# Tuning a minibinder against a staphylococcal regulator

The target is a SarA/SarZ/Rot-like helix-turn-helix transcriptional regulator from Staphylococcus.

Target sequence: MTDENKAQLLKIYKKYNRVMSYIENKYKLTMNDIAILEIIQQNCRQQNMLMQPFLKIATTELDLSRTKVLASIRRLINQDRVSKLRSTKDERKVFLSMTEENNTKYQTLLDEIEAQVD

Starting binder sequence: MKSFEEVKEKMVEVFKKYGLDAERVGRVMQALHETDPNDPKFAEIKEELEDLIDEALKAFEEAEDDSWEVKMVFFDVLEFIEKRAQEQ

Predicted structure:
Amino acid sequence: MTDENKAQLLKIYKKYNRVMSYIENKYKLTMNDIAILEIIQQNCRQQNMLMQPFLKIATTELDLSRTKVLASIRRLINQDRVSKLRSTKDERKVFLSMTEENNTKYQTLLDEIEAQVD
Amino acid sequence: MKSFEEVKEKMVEVFKKYGLDAERVGRVMQALHETDPNDPKFAEIKEELEDLIDEALKAFEEAEDDSWEVKMVFFDVLEFIEKRAQEQ
Repeated sequence: MTDENKAQLLKIYKKYNRVMSYIENKYKLTMNDIAILEIIQQNCRQQNMLMQPFLKIATTELDLSRTKVLASIRRLINQDRVSKLRSTKDERKVFLSMTEENNTKYQTLLDEIEAQVD
Repeated sequence: MKSFEEVKEKMVEVFKKYGLDAERVGRVMQALHETDPNDPKFAEIKEELEDLIDEALKAFEEAEDDSWEVKMVFFDVLEFIEKRAQEQ
């Protein structure tokens, strides 16, 4: 590995740790929560998504256990960053949704994170 | 909101529904409830419970079950774990 590549890896590591510490201290969120929130934003804005298909996507993309992904979803719902909707057609089904209010809160969070690394 | 006993009972019922080891999940939940969060064994018990939850989530997915009641039990157990961990 070149000296340039080592320097870039260290720079990435330091930025990652700064963001991780900031979101943990201020919001009680993990870096996994941010990654899951981005996947929700990409998949659950135009249409609602059932929990099971979402778990399959997130576990595959992030290489996380179902339990860790579900714990993250619970935390994000509790902080009003994602919405849980019960189906009107089949009350057994629960959907994940990112409302406009949820997305606005997410964009604010991203702006604050960006400020930490600039 | 829900008592520990209610959450444990509901999770035991989920394990029975999928033919999983219901006695074990009950014992592991009881152990997590009773173990001091500062005891090194707490982390071991917590990890065992998380593995059992993952097994149940796999069974839930394989059954193509979308039951709202079962999903809420998973959320309640995860809340129980988080609250116990925060007592450190």

Every structure and every shift in binding below comes from computation, not measurement.

## Helices 3 and 4 and their connecting loop

How does binding shift, if at all, with the binder mutation W68E?

Prediction: It shifts upward. On helix 4, tryptophan rests against target R86, R92 and V94. Glutamate keeps the V94 contact and forms a salt bridge with target K84, so an acid probably suits this basic patch better. This variant becomes the template, the best design so far, on which further mutations are made.

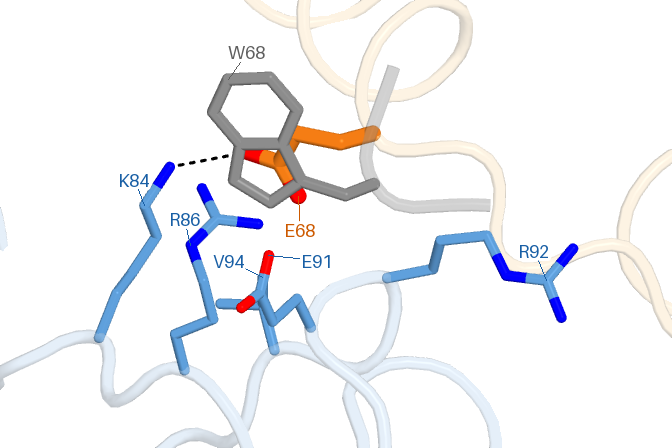
W68E near target K84, R86, E91, R92 and V94, with the old side chain gray, the new orange and target residues blue. Dashes in these pictures mark polar contacts in a single prediction; the text counts only contacts that most of the models share.

Is E61M with E82D expected to enhance or reduce affinity?

Prediction: Neither. On helix 3, M61 trades a salt bridge with target R66 for packing against L55, K56 and R66. On helix 4, the shorter D82 still pairs with target R74 but loses R75. The template stays.

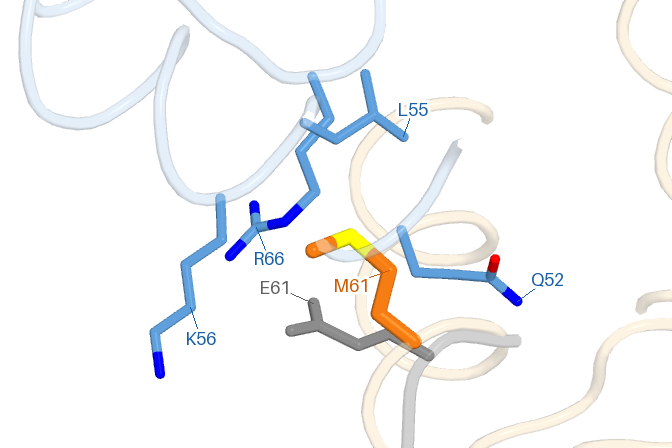
E61M beside target Q52, L55, K56 and R66.

Does the variant with D66M and F75M bind more tightly than the template?

Prediction: No, binding is weaker. Loop residue 66 loses its faint contact with target R92 and K93, while M75 on helix 4 keeps target L70 and R74 and adds I73. Binder I53, F60 and F74 all lose packing, but this pair alone cannot show which mutation is responsible.

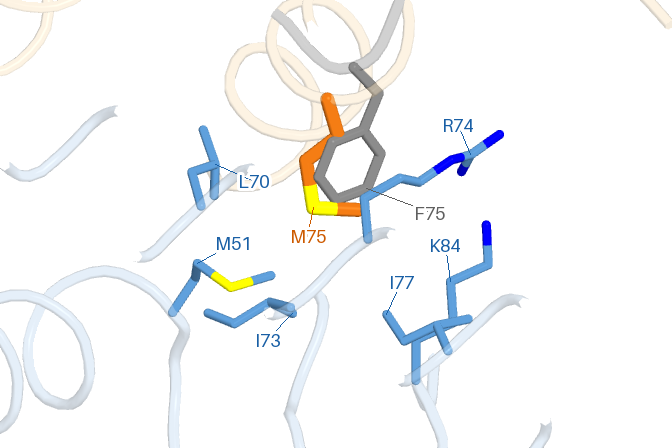
F75M among target M51, L70, I73, R74 and I77.

Is E50S an upgrade?

Prediction: No, a downgrade. This helix 3 position keeps its backbone hydrogen bond to target T67 but stops packing against it. Serine's low helix preference might also matter, though the cause is uncertain.

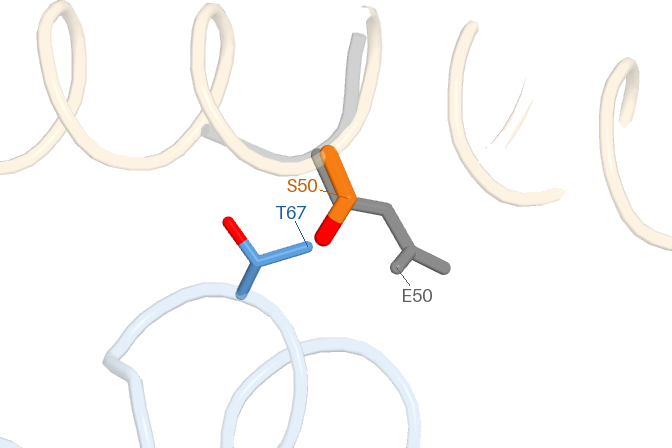
E50S beside target T67.

Gain, loss or no change from L57S?

Prediction: A large loss. From helix 3, leucine nestles against target R66 and L70. The serine variant cannot be placed reliably on the target, plausibly because a small polar side chain leaves that nonpolar contact unfilled.

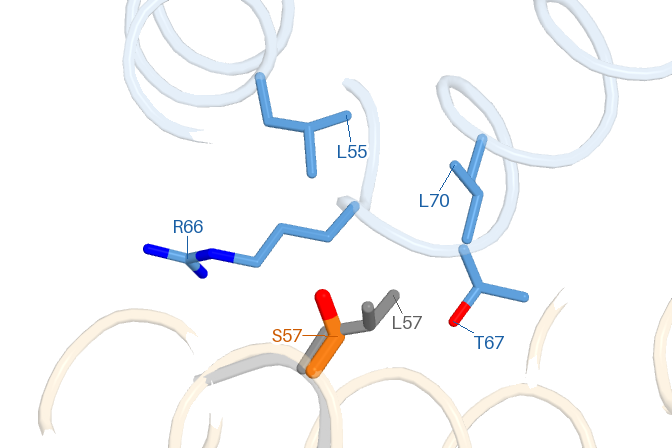
L57S, laid onto the template's pose, near target L55, R66, T67 and L70.

Would the E82R variant bind less well than the template?

Prediction: Yes, far less well. Binder E82 forms salt bridges with target R74 and R75, and after the charge reversal no dependable binding arrangement emerges. Repulsion between the arginines is the likely reason.

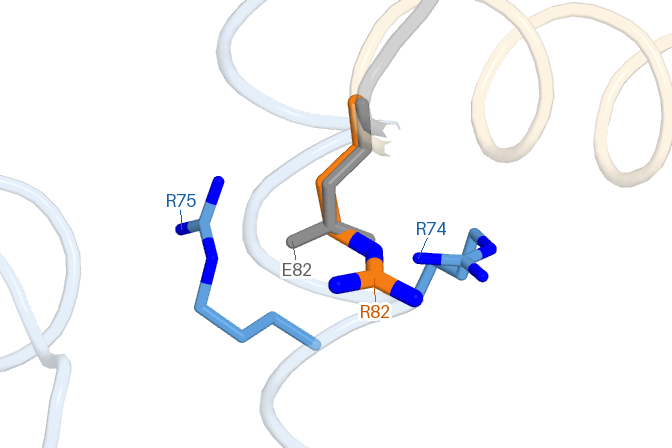
E82R, laid onto the template's pose, near target R74 and R75.

How does binding shift, if at all, with F75Y and L78V together?

Prediction: It shifts sharply downward. On helix 4, F75 covers target L70 and R74, and L78 covers target L70 and A71. The variant's placement is uncertain. An added hydroxyl may be costly to bury, and valine is shorter and less suited to helices, but neither mutation is tested alone.

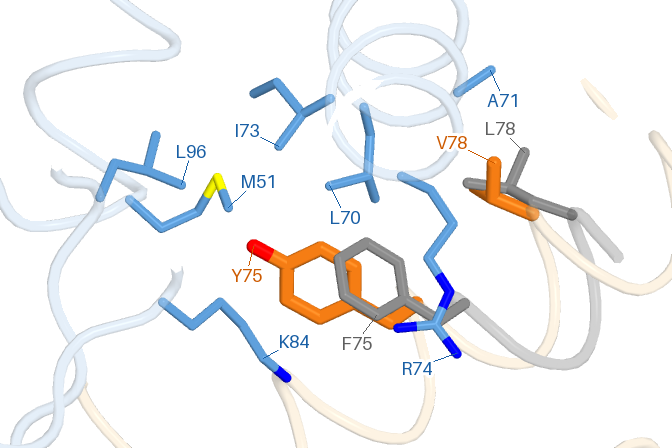
F75Y and L78V near target M51, L70, A71, I73 and R74.

## Around target M51 and Q52

Is K71I expected to enhance or reduce affinity?

Prediction: Enhance it, greatly. Lysine on helix 4 only grazes target V94 in the template, whereas isoleucine settles against target M51. A hydrophobic side chain probably suits that methionine better than a charged one. Binder E61 also gains contact with target K56, and binder D66 with target L50 and K93. This variant becomes the template.

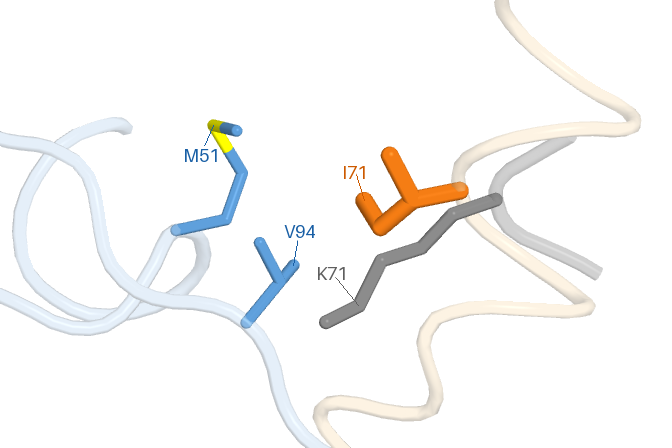
K71I beside target M51 and V94.

Does the D66N variant bind more tightly than the template?

Prediction: No, binding is essentially unchanged. The loop residue keeps target L50, exchanges K93 for Q52 and hydrogen-bonds to the Q52 backbone. The trade appears even, and the template stays.

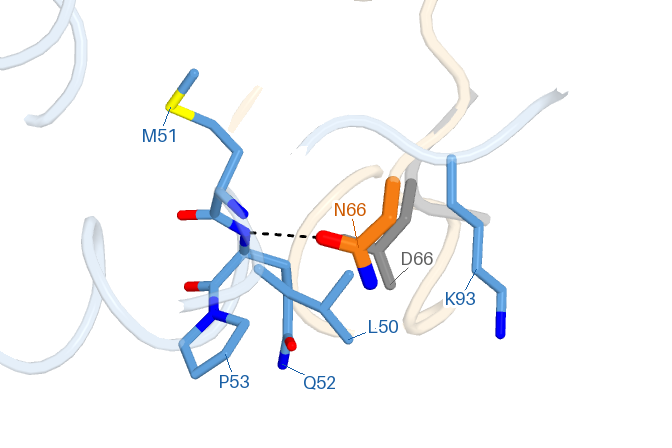
D66N near target L50, M51, Q52, P53 and K93.

Is F60A together with D66N an upgrade?

Prediction: Yes, an upgrade. On helix 3, alanine gives up most of phenylalanine's contact with target Q52. Binder N66 now hydrogen-bonds to the backbones of target M51, Q52 and V94, and the backbone of binder D65 bonds to Q52. Since D66N alone changes little, removing the ring may let the loop settle closer. Both mutations enter the template.

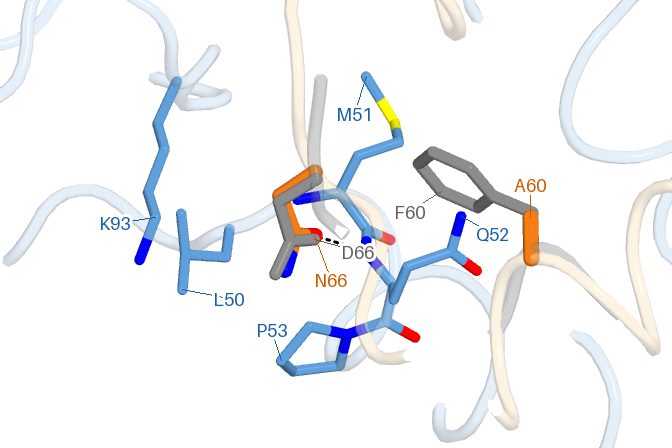
F60A and D66N near target L50, M51, Q52, P53 and K93.

## Across the binder's helices and loop

Gain, loss or no change from F75M alone?

Prediction: No change. Methionine loses target I77 but still covers L70 and R74, which seems sufficient. This points toward D66M as the trouble in the earlier pair, although the template has since changed. F75 stays.

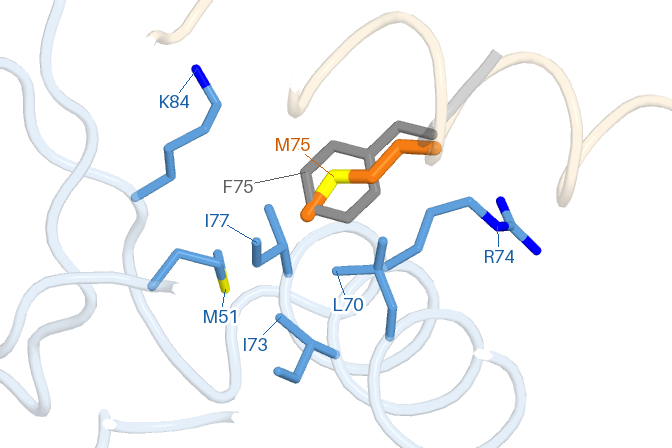
F75M among target M51, L70, I73, R74 and I77.

Would the N66D variant bind less well than the template?

Prediction: No, about as well. Aspartate keeps the hydrogen bonds to the backbones of target M51, Q52 and V94. They therefore do not require asparagine, which suggests that F60A drives the earlier gain. The template keeps N66.

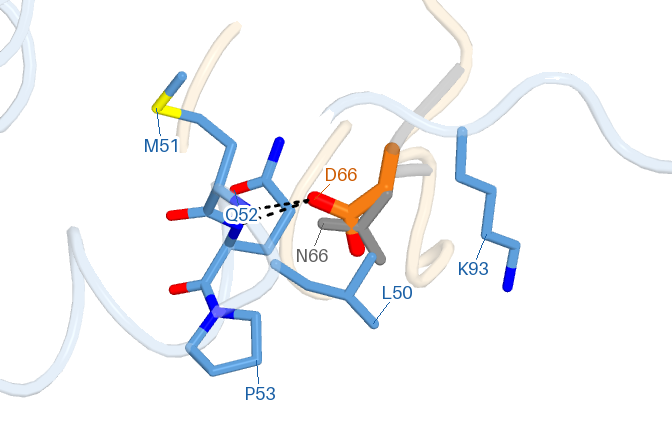
N66D near target L50, M51, Q52, P53 and K93.

How does binding shift, if at all, with Y18F?

Prediction: It doesn't shift appreciably. Neither ring makes lasting contact with the target from helix 1, so the hydroxyl probably matters little to the interface. Y18 stays.

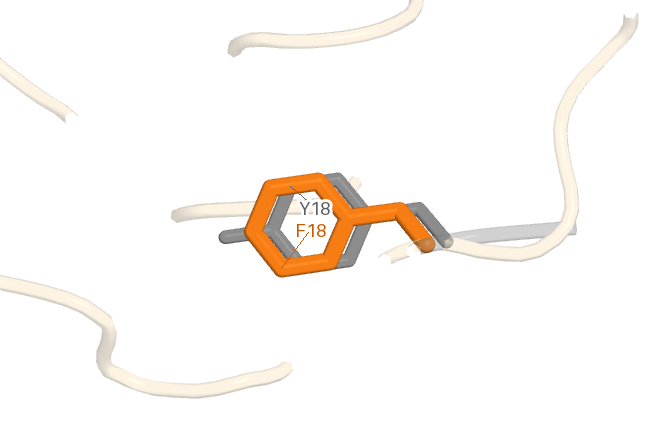
Y18F, with no target residue close enough to draw.

Is E50N expected to enhance or reduce affinity?

Prediction: Neither, so E50 stays. Asparagine only brushes target T67, losing both the packing and the backbone hydrogen bond. Serine keeps that bond yet fares worse, so the contacts do not explain the difference.

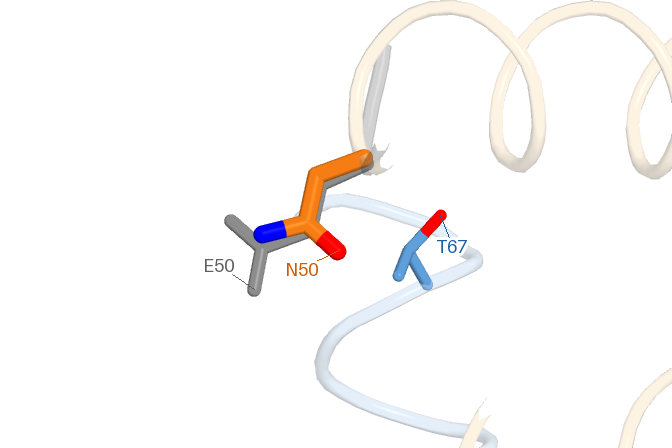
E50N beside target T67.

Does E61M alone make the binder hold more tightly than the template?

Prediction: No, binding is essentially unchanged. Methionine again replaces a salt bridge with packing against target L55, K56 and R66. Meanwhile, binder D54 pairs with R66, perhaps compensating for the lost charge. E61 stays.

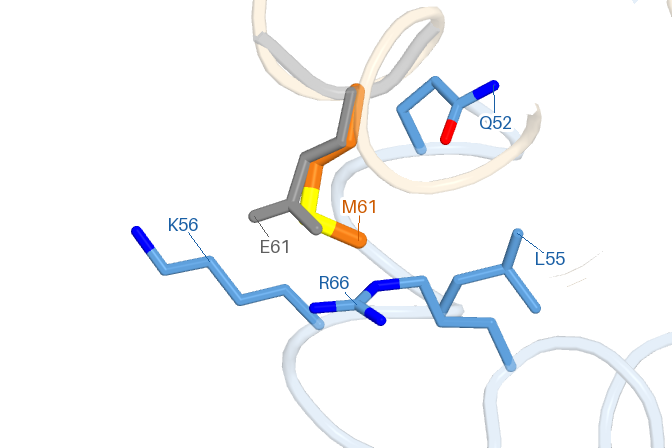
E61M beside target Q52, L55, K56 and R66.

Is N66W with E68Q an upgrade?

Prediction: No, a downgrade. Tryptophan lies against target M51, Q52 and L55 but loses asparagine's hydrogen bonds to the target backbone. Glutamine preserves the packing at position 68 but gives up salt bridges with target K84 and R86. Either loss could account for the result.

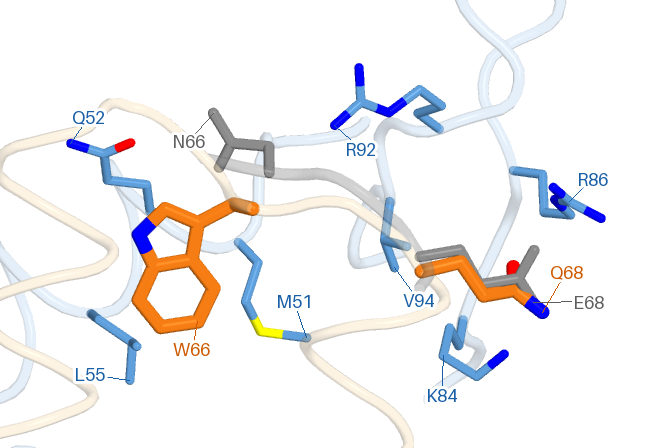
N66W and E68Q near target M51, Q52, L55, K84, R86 and V94.

## What this target wants from a binder

The best design carries F60A, D66N, W68E and K71I. It is predicted to bind far better than the starting binder, and its interface is modelled with confidence.

Its sequence: MKSFEEVKEKMVEVFKKYGLDAERVGRVMQALHETDPNDPKFAEIKEELEDLIDEALKAAEEAEDNSEEVIMVFFDVLEFIEKRAQEQ

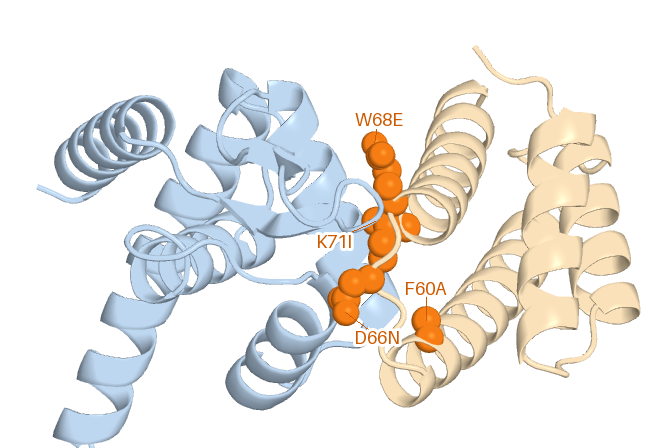
The whole complex, with the target pale blue, the binder pale orange and the mutated side chains as orange spheres.

The predictions favor a hydrophobic center flanked by acids. Binder L57, F74, F75 and L78 gather around target L70, and binder I71 covers target M51. Methionine is tolerated at position 75. On one flank, binder E68 pairs with target K84 and R86. On the other, an acid at binder position 82 meets target R74.

Near target Q52, the predictions favor a small side chain at binder position 60, with asparagine or aspartate at 66 to hydrogen-bond to the target backbone. Position 61 accepts glutamate or methionine, and position 50 glutamate or asparagine.

Above all, they argue against serine at 57, arginine at 82 and the pairing of F75Y with L78V. They also disfavor serine at 50 and both variants with a large hydrophobic residue at 66, although each of those two carries a second mutation that may share the blame.